Design review: a minibinder against a bacterial CBS domain-containing protein

The surface that the binder covers on this bacterial CBS domain-containing protein is part helix and part loop. The helices present a patch of valine, isoleucine, leucine and phenylalanine, bordered by polar and charged residues. Beside it runs a proline-rich loop near the C-terminal end of the sequence.

Target sequence: MKSRTVDSIMLPCPENLPLTPSVASGEKIVRAVELMIGHNLDRIAVIRDRRAIGMVRLEEAFKELGLEMPVPGNPE

The starting design is a helical minibinder of 84 residues: DEEEEERVRRRLRRLRRYRRQIERNYRRALRKLRDEERELADSDGEESDDIAEMIRTLRLYLRYLQQQLNRVNREIERVIRENA

Computed backbone of the complex, before any changes:
Amino acid sequence: MKSRTVDSIMLPCPENLPLTPSVASGEKIVRAVELMIGHNLDRIAVIRDRRAIGMVRLEEAFKELGLEMPVPGNPE
Amino acid sequence: DEEEEERVRRRLRRLRRYRRQIERNYRRALRKLRDEERELADSDGEESDDIAEMIRTLRLYLRYLQQQLNRVNREIERVIRENA
């Protein structure tokens, strides 16, 4: 299994998610990561037919690519 | 007072622990990147495309970790300064 698309990790789109930048449905996860890192974002809209159909989170994208994210501080 | 000082010390310990986690992930990813770069040099055909994609992914991950490291260092400095 080489690379998966954003569709496999897409989450429901929050109401206030900016639509620019965005990634198209069917795009590779690495492309979404590239855009998020380049724009200093931790999430990005997934677009189909000019509509937001979901969202990808940077942490979930890296996890799907086999790269775990350190998590900021525990409670207390 | 003593309770507030203890809260600050706990916060600094958590931030420093998080920083160490970032540093460990960075070193591990960098080793993997170097390994992938060597494998690319020995590869050809279809295998090289997969290796190149992993290299691109690792470079993006390292960039992200550096950003997080910078953020946590700034937060540690802020906490120390504000409680000096």

All structures and outcomes here are computational predictions, and none has been measured in an experiment.

In the starting model, the binder's first helix follows the loop, with R14, Y18 and I22 along the target's P70 to N74 stretch. Its second helix covers the helical patch: L60 lies against target V33 and E34, Y61 against target F62 and L67, and Y64 among target I37, L58, F62 and M69. Each mutant is made from and compared with the baseline, meaning the best design up to that point.

The mutant R14A/Y18R/L60V/Y64L ranks far lower than the starting design. Binder A14 loses target N74, and R18 only grazes the loop that the tyrosine lay along. V60 meets target I37 in place of V33 and E34, while L64 retains only target F62. The binder shifts, gaining a salt bridge from D50 to target K28 but losing contacts with target L65 and N40. Stripping aromatic rings from both helices is a plausible cause, though no single swap can be blamed.

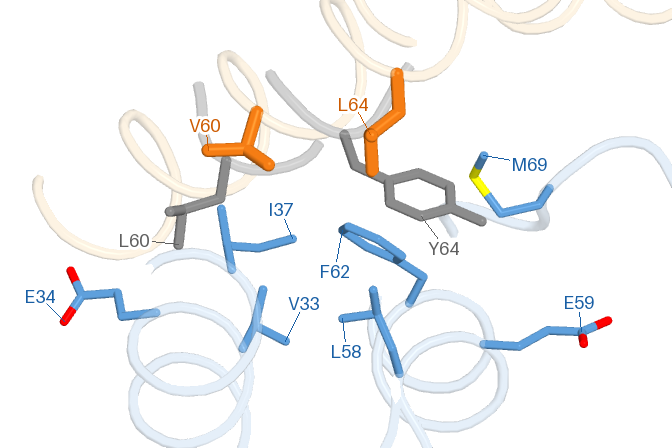
Y64L and L60V near target V33, I37 and F62, with old side chains in gray, new ones in orange and target residues in blue. In every panel, a dashed line is a polar contact in that particular model; the discussion ignores those that don't recur across predictions.

L60G on its own is a predicted loss. The leucine rests against target V33 and E34, whereas glycine has no side chain and scarcely reaches target I37. The swap probably leaves this surface uncovered, and glycine's flexibility may also make the binder's helix less stable.

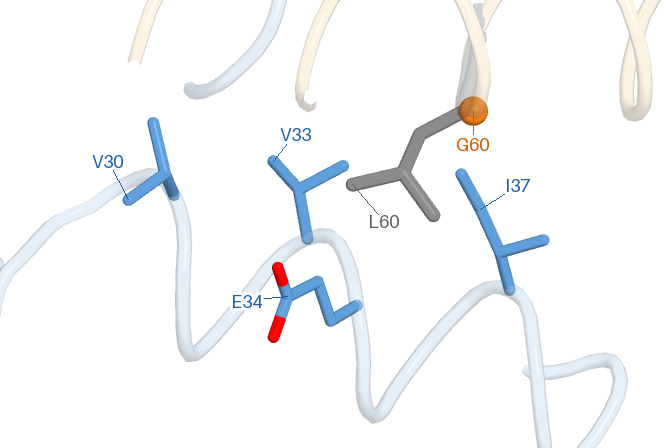
L60G opposite target V30, V33, E34 and I37.

Q21M leaves predicted affinity about where it is. The glutamine, on the first helix, only skims target P70 and V71, and methionine settles more fully against P70. That closer nonpolar contact brings no evident benefit, so the baseline keeps Q21.

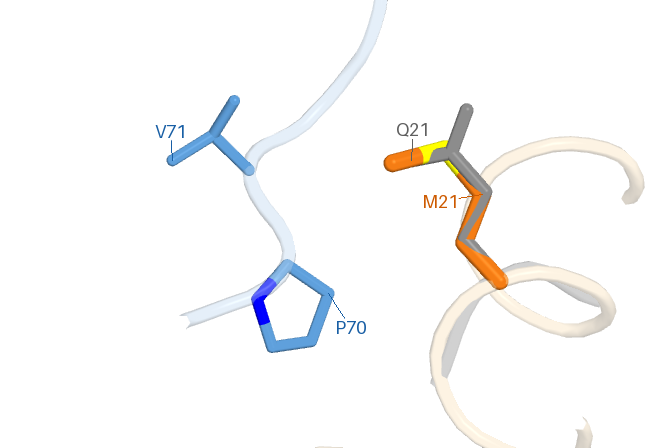
Q21M beside target P70 and V71.

With R10A/E53K/R56E/L58F, predicted binding is much weaker. Binder E53 hydrogen-bonds to target S3 and leans on V30, and lysine does neither. E56 brings a negative charge close to target E34. Binder position 10 has no lasting contact in either form, and F58 meets target L67 as the leucine does. The charge reversals on the second helix are the visible suspects, but their effects cannot be separated from the rest.

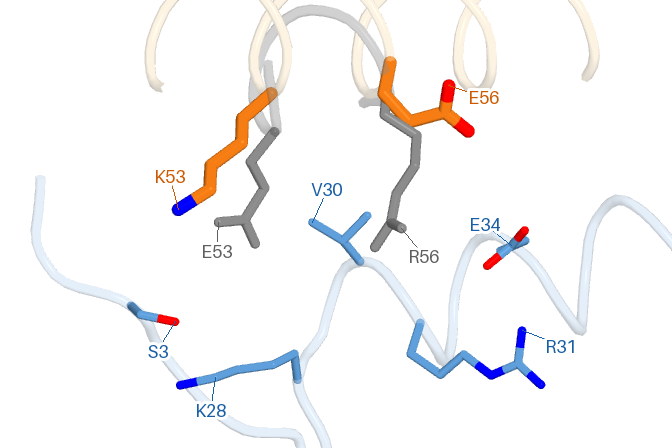
E53K and R56E with target S3, K28, V30, R31 and E34.

Y64R is expected to hurt. Arginine hydrogen-bonds to target N40 and the backbone of I37, and stays against I37, but gives up the tyrosine's contacts with target L58, F62 and M69. The binder moves, picking up contacts at target E68, M69 and P75 through its first helix while losing others at target V33, L65 and P72. Polar bonds at the rim seem a poor exchange for a ring in the hydrophobic center.

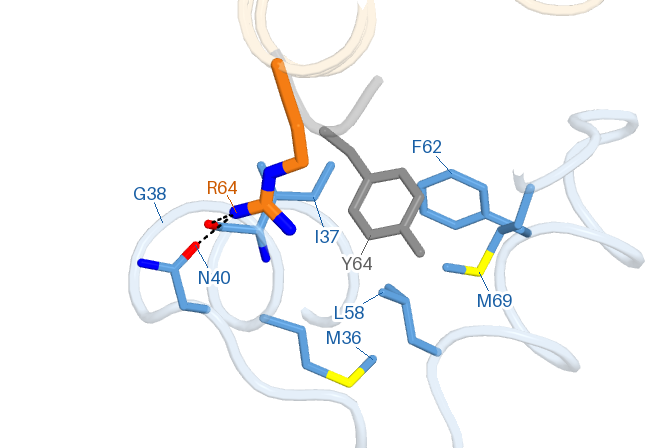
Y64R among target I37, N40, L58, F62 and M69.

R10K/E53K/L58F/R63I produces a large predicted loss. K53 again lets go of target S3 and V30, and I63 only brushes target I37, which the longer arginine lies against. K10 stays out of the interface, F58 keeps target L67, and binder Q21 gains contact with target P70. E53K and L58F have now appeared together in two poorly ranked mutants. The lost contacts point toward E53K, although a cost from the bulkier F58 cannot be excluded.

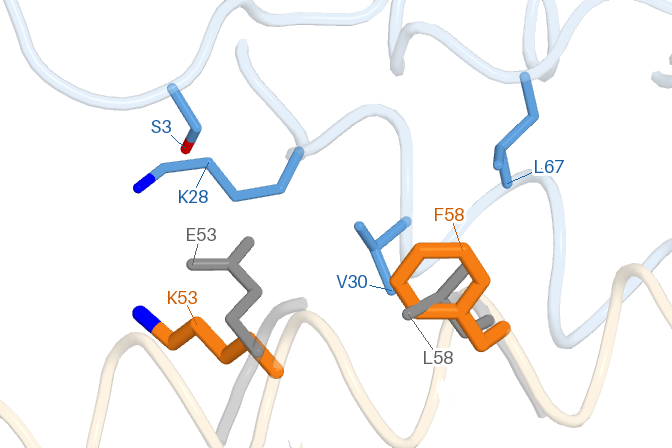
E53K and L58F with target S3, K28, V30 and L67.

N25L ranks higher than the starting design. The asparagine on the first helix makes only glancing contact with target E68, M69 and P70, while leucine sits firmly against E68 and P70. Binder Q21 and Y64 also come to rest on that proline. A nonpolar side chain likely suits the proline ring and the carbon stem of the glutamate better than a short amide does. N25L is carried forward as the new baseline.

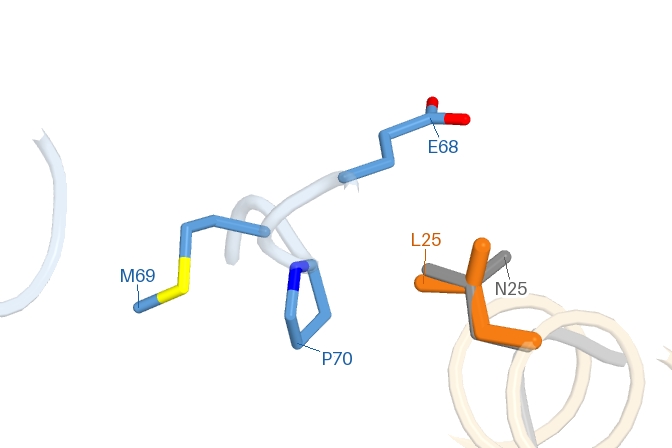
N25L beside target E68, M69 and P70.

On this baseline, the binder swap L65F makes no appreciable difference to the ranking. Leucine and phenylalanine both lie against target P70. Binder L25 gains target M69 while Y64 loses target P70, so the larger ring appears simply to redistribute contacts. The leucine stays.

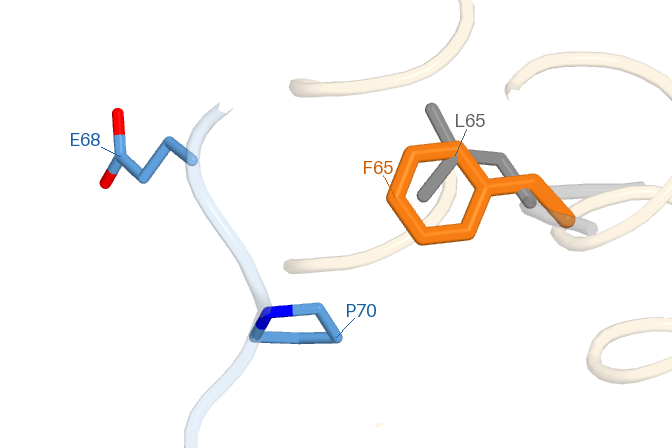
Binder L65F next to target E68 and P70.

Predicted binding is essentially unchanged by R56E. In the baseline, binder R56 rests on target V30 and forms a salt bridge with E34. Glutamate keeps the V30 contact and pairs with target R31, at the price of sitting near the like-charged E34. The target offers both charges here, which may explain why the reversal is tolerated, and the result suggests that R56E alone does not account for the earlier four-swap loss. R56 is retained.

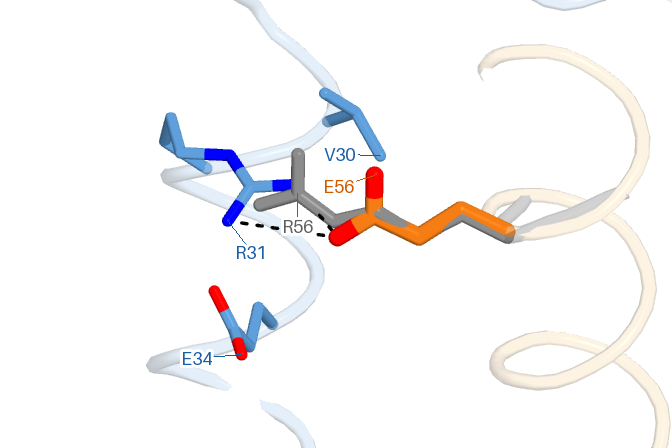
R56E facing target V30, R31 and E34.

R7L/R11Y/L60I/L65A ranks far below the baseline. Binder positions 7 and 11 make no sustained contact before or after. I60 trades target V33 for I37 while keeping E34, and A65 is too short to reach target P70. Binder R56 and R63 also come away from target V30 and I37, respectively. Uncovering the proline is a reasonable explanation, but L65A is not tested alone.

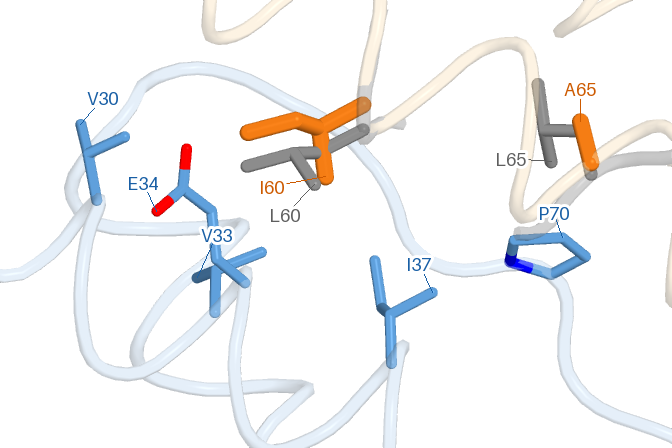
Binder L60I and L65A with target V33, E34, I37 and P70.

By itself, L60I ranks about level with the baseline and is not adopted. Isoleucine holds target E34 but not V33. Contact with target V30 passes from binder E53 to T57, while R63 loses target I37 and Y64 loses target M69. These losses do not show in the outcome. The preceding mutant's large drop therefore probably depends on its other swaps, alone or in combination with this one.

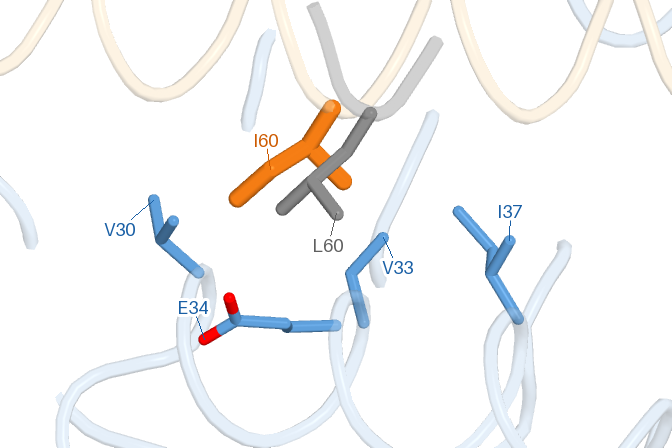
L60I opposite target V30, V33, E34 and I37.

Predicted affinity is much lower for R14Q/L25W/L60R/L65M. Q14 loses target N74, but the other new side chains all find partners: W25 spans target E68 to P70, R60 lies along target E34 and I37, and M65 keeps target P70. The binder as a whole shifts, however. Its Q21 loses target P70 and a hydrogen bond to the V71 backbone, and its R56 leaves target V30. The bulky tryptophan or the charged arginine may be pushing neighboring residues out of place.

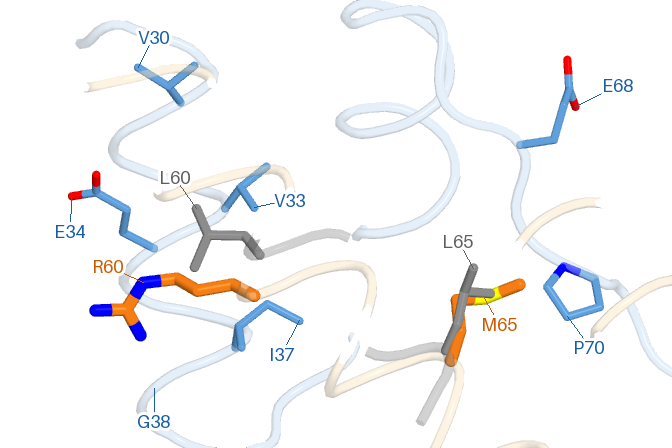
Binder L60R and L65M with target V33, E34, I37, E68 and P70.

The binder swap R28K is neutral in the prediction. Arginine and lysine each form a salt bridge from the first helix to target E68, so either positive side chain appears to serve. The baseline keeps arginine.

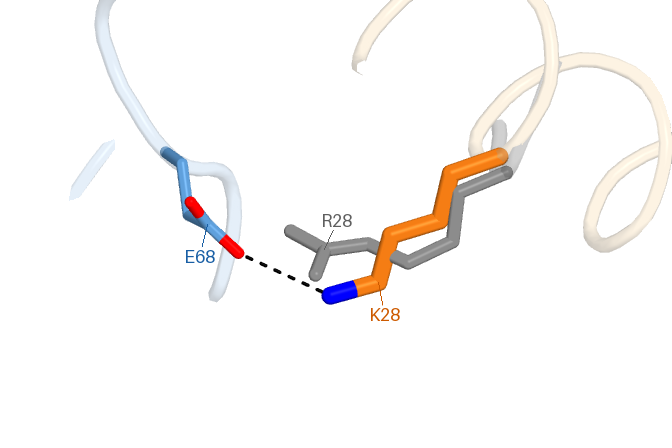
Binder R28K beside target E68.

R11L/S48A/Y64F/Q67R is a predicted gain. F64 preserves the tyrosine's contacts with target I37, L58, F62, M69 and P70, suggesting that the hydroxyl is dispensable. Where Q67 only skims target I37, R67 hydrogen-bonds to its backbone and to target N40. L11 lightly touches target P75, position 48 stays clear of the target, and binder Q21 gains a hydrogen bond to target E68. The design thus makes the rim bonds seen with Y64R while keeping a ring in the hydrophobic patch. That may explain the gain, though no swap is isolated. All four join N25L in the baseline.

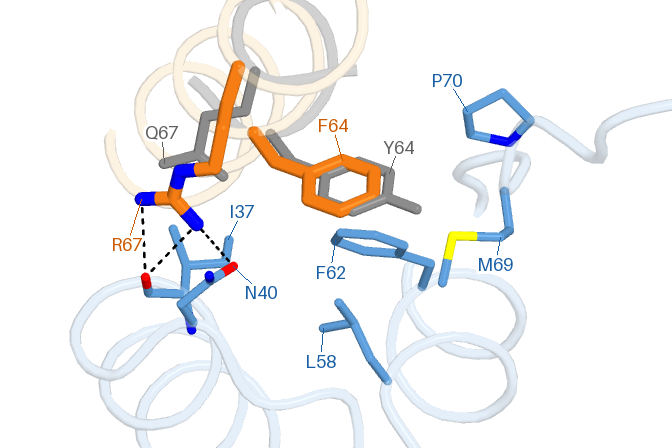
Y64F and Q67R among target I37, N40, L58, F62, M69 and P70.

Y18F ranks about the same as this new baseline. Phenylalanine lies along target P70, V71 and P72 just as tyrosine does, which implies that the ring does most of the work. A hydrogen bond from binder R71 to target N40 disappears without evident cost. Y18 remains.

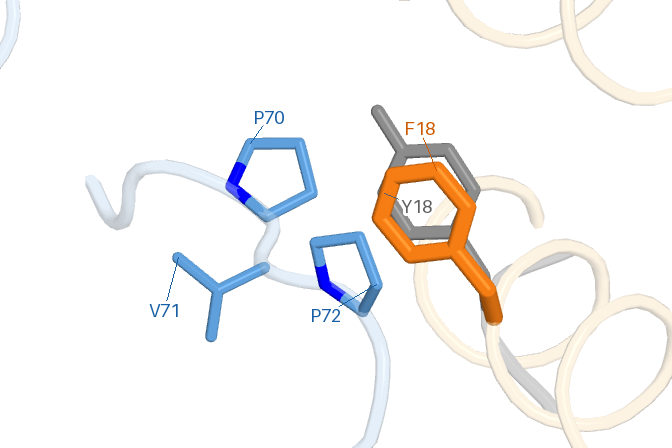
Y18F along target P70, V71 and P72.

R10K is expected neither to help nor to hurt, and is not kept. Neither side chain holds a persistent contact with the target, and the swap preserves the charge, so the interface has little reason to respond.

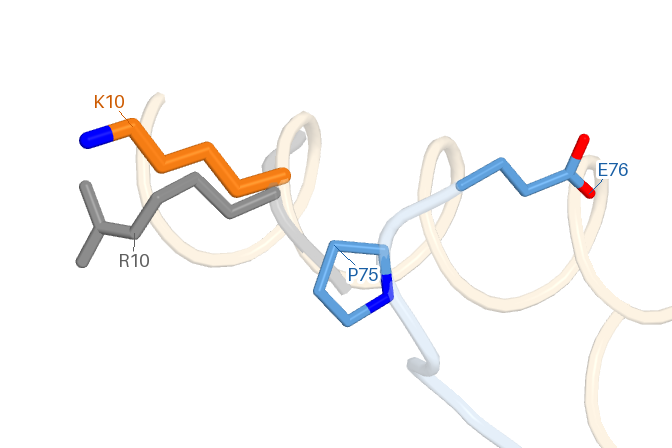
R10K shown with target P75 and E76.

With T57A, predicted binding is stronger, and the swap is carried forward. Threonine on the second helix presses against target L65, whereas alanine only grazes target V30, L65 and L67. Nearby, binder L60 gains contact with target I37. The lighter contacts at position 57 do not themselves explain the gain. A smaller side chain may let the helix seat better, and alanine generally favors a helix more than threonine does.

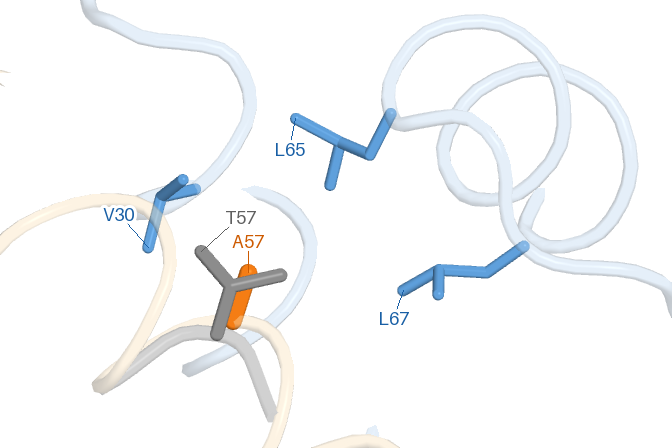
T57A near target V30, L65 and L67.

The best design overall is R11L/N25L/S48A/T57A/Y64F/Q67R. It ranks far higher than the starting design, and its interface is predicted with confidence.

Final sequence: DEEEEERVRRLLRRLRRYRRQIERLYRRALRKLRDEERELADSDGEEADDIAEMIRALRLYLRFLQRQLNRVNREIERVIRENA

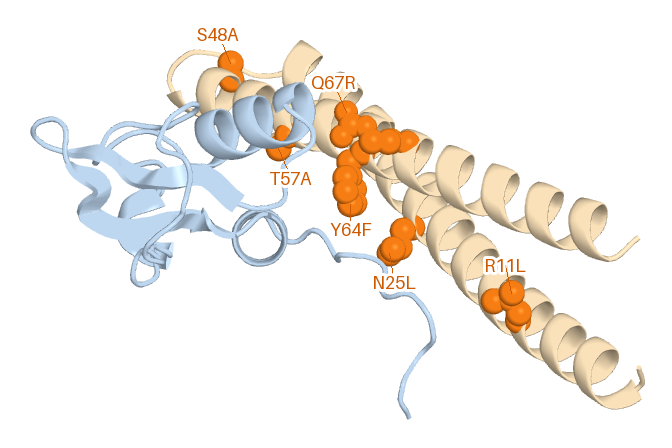
The whole final complex, with the target in pale blue, the binder in pale orange and side chains that differ from the start as orange spheres.

Against this target, the predictions favor a binder that covers both the helical patch and the proline-rich loop with nonpolar side chains. On the patch, that means an aromatic ring at binder position 64, leucine or isoleucine at 60, and alanine in preference to threonine at 57. Binder Y61, never varied, links target F62 to the loop at L67 and E68. Around target P70, the favored arrangement is leucine at binder position 25, tyrosine or phenylalanine at 18, and leucine or phenylalanine at 65, alongside the unchanged I22.

At the edges, the highest-ranked model uses polar side chains: binder R67 reaches target N40 and the I37 backbone, E53 pairs with target K28, and a positive residue at binder position 28 pairs with target E68. Binder position 56 accepts arginine or glutamate. The predictions argue directly against glycine at 60 and arginine at 64. They also counsel caution with lysine at 53, alanine at 65, arginine at 18 or 60, leucine at 64, tryptophan at 25 and the removal of R14, although each of these binder changes is seen only in combination with other swaps.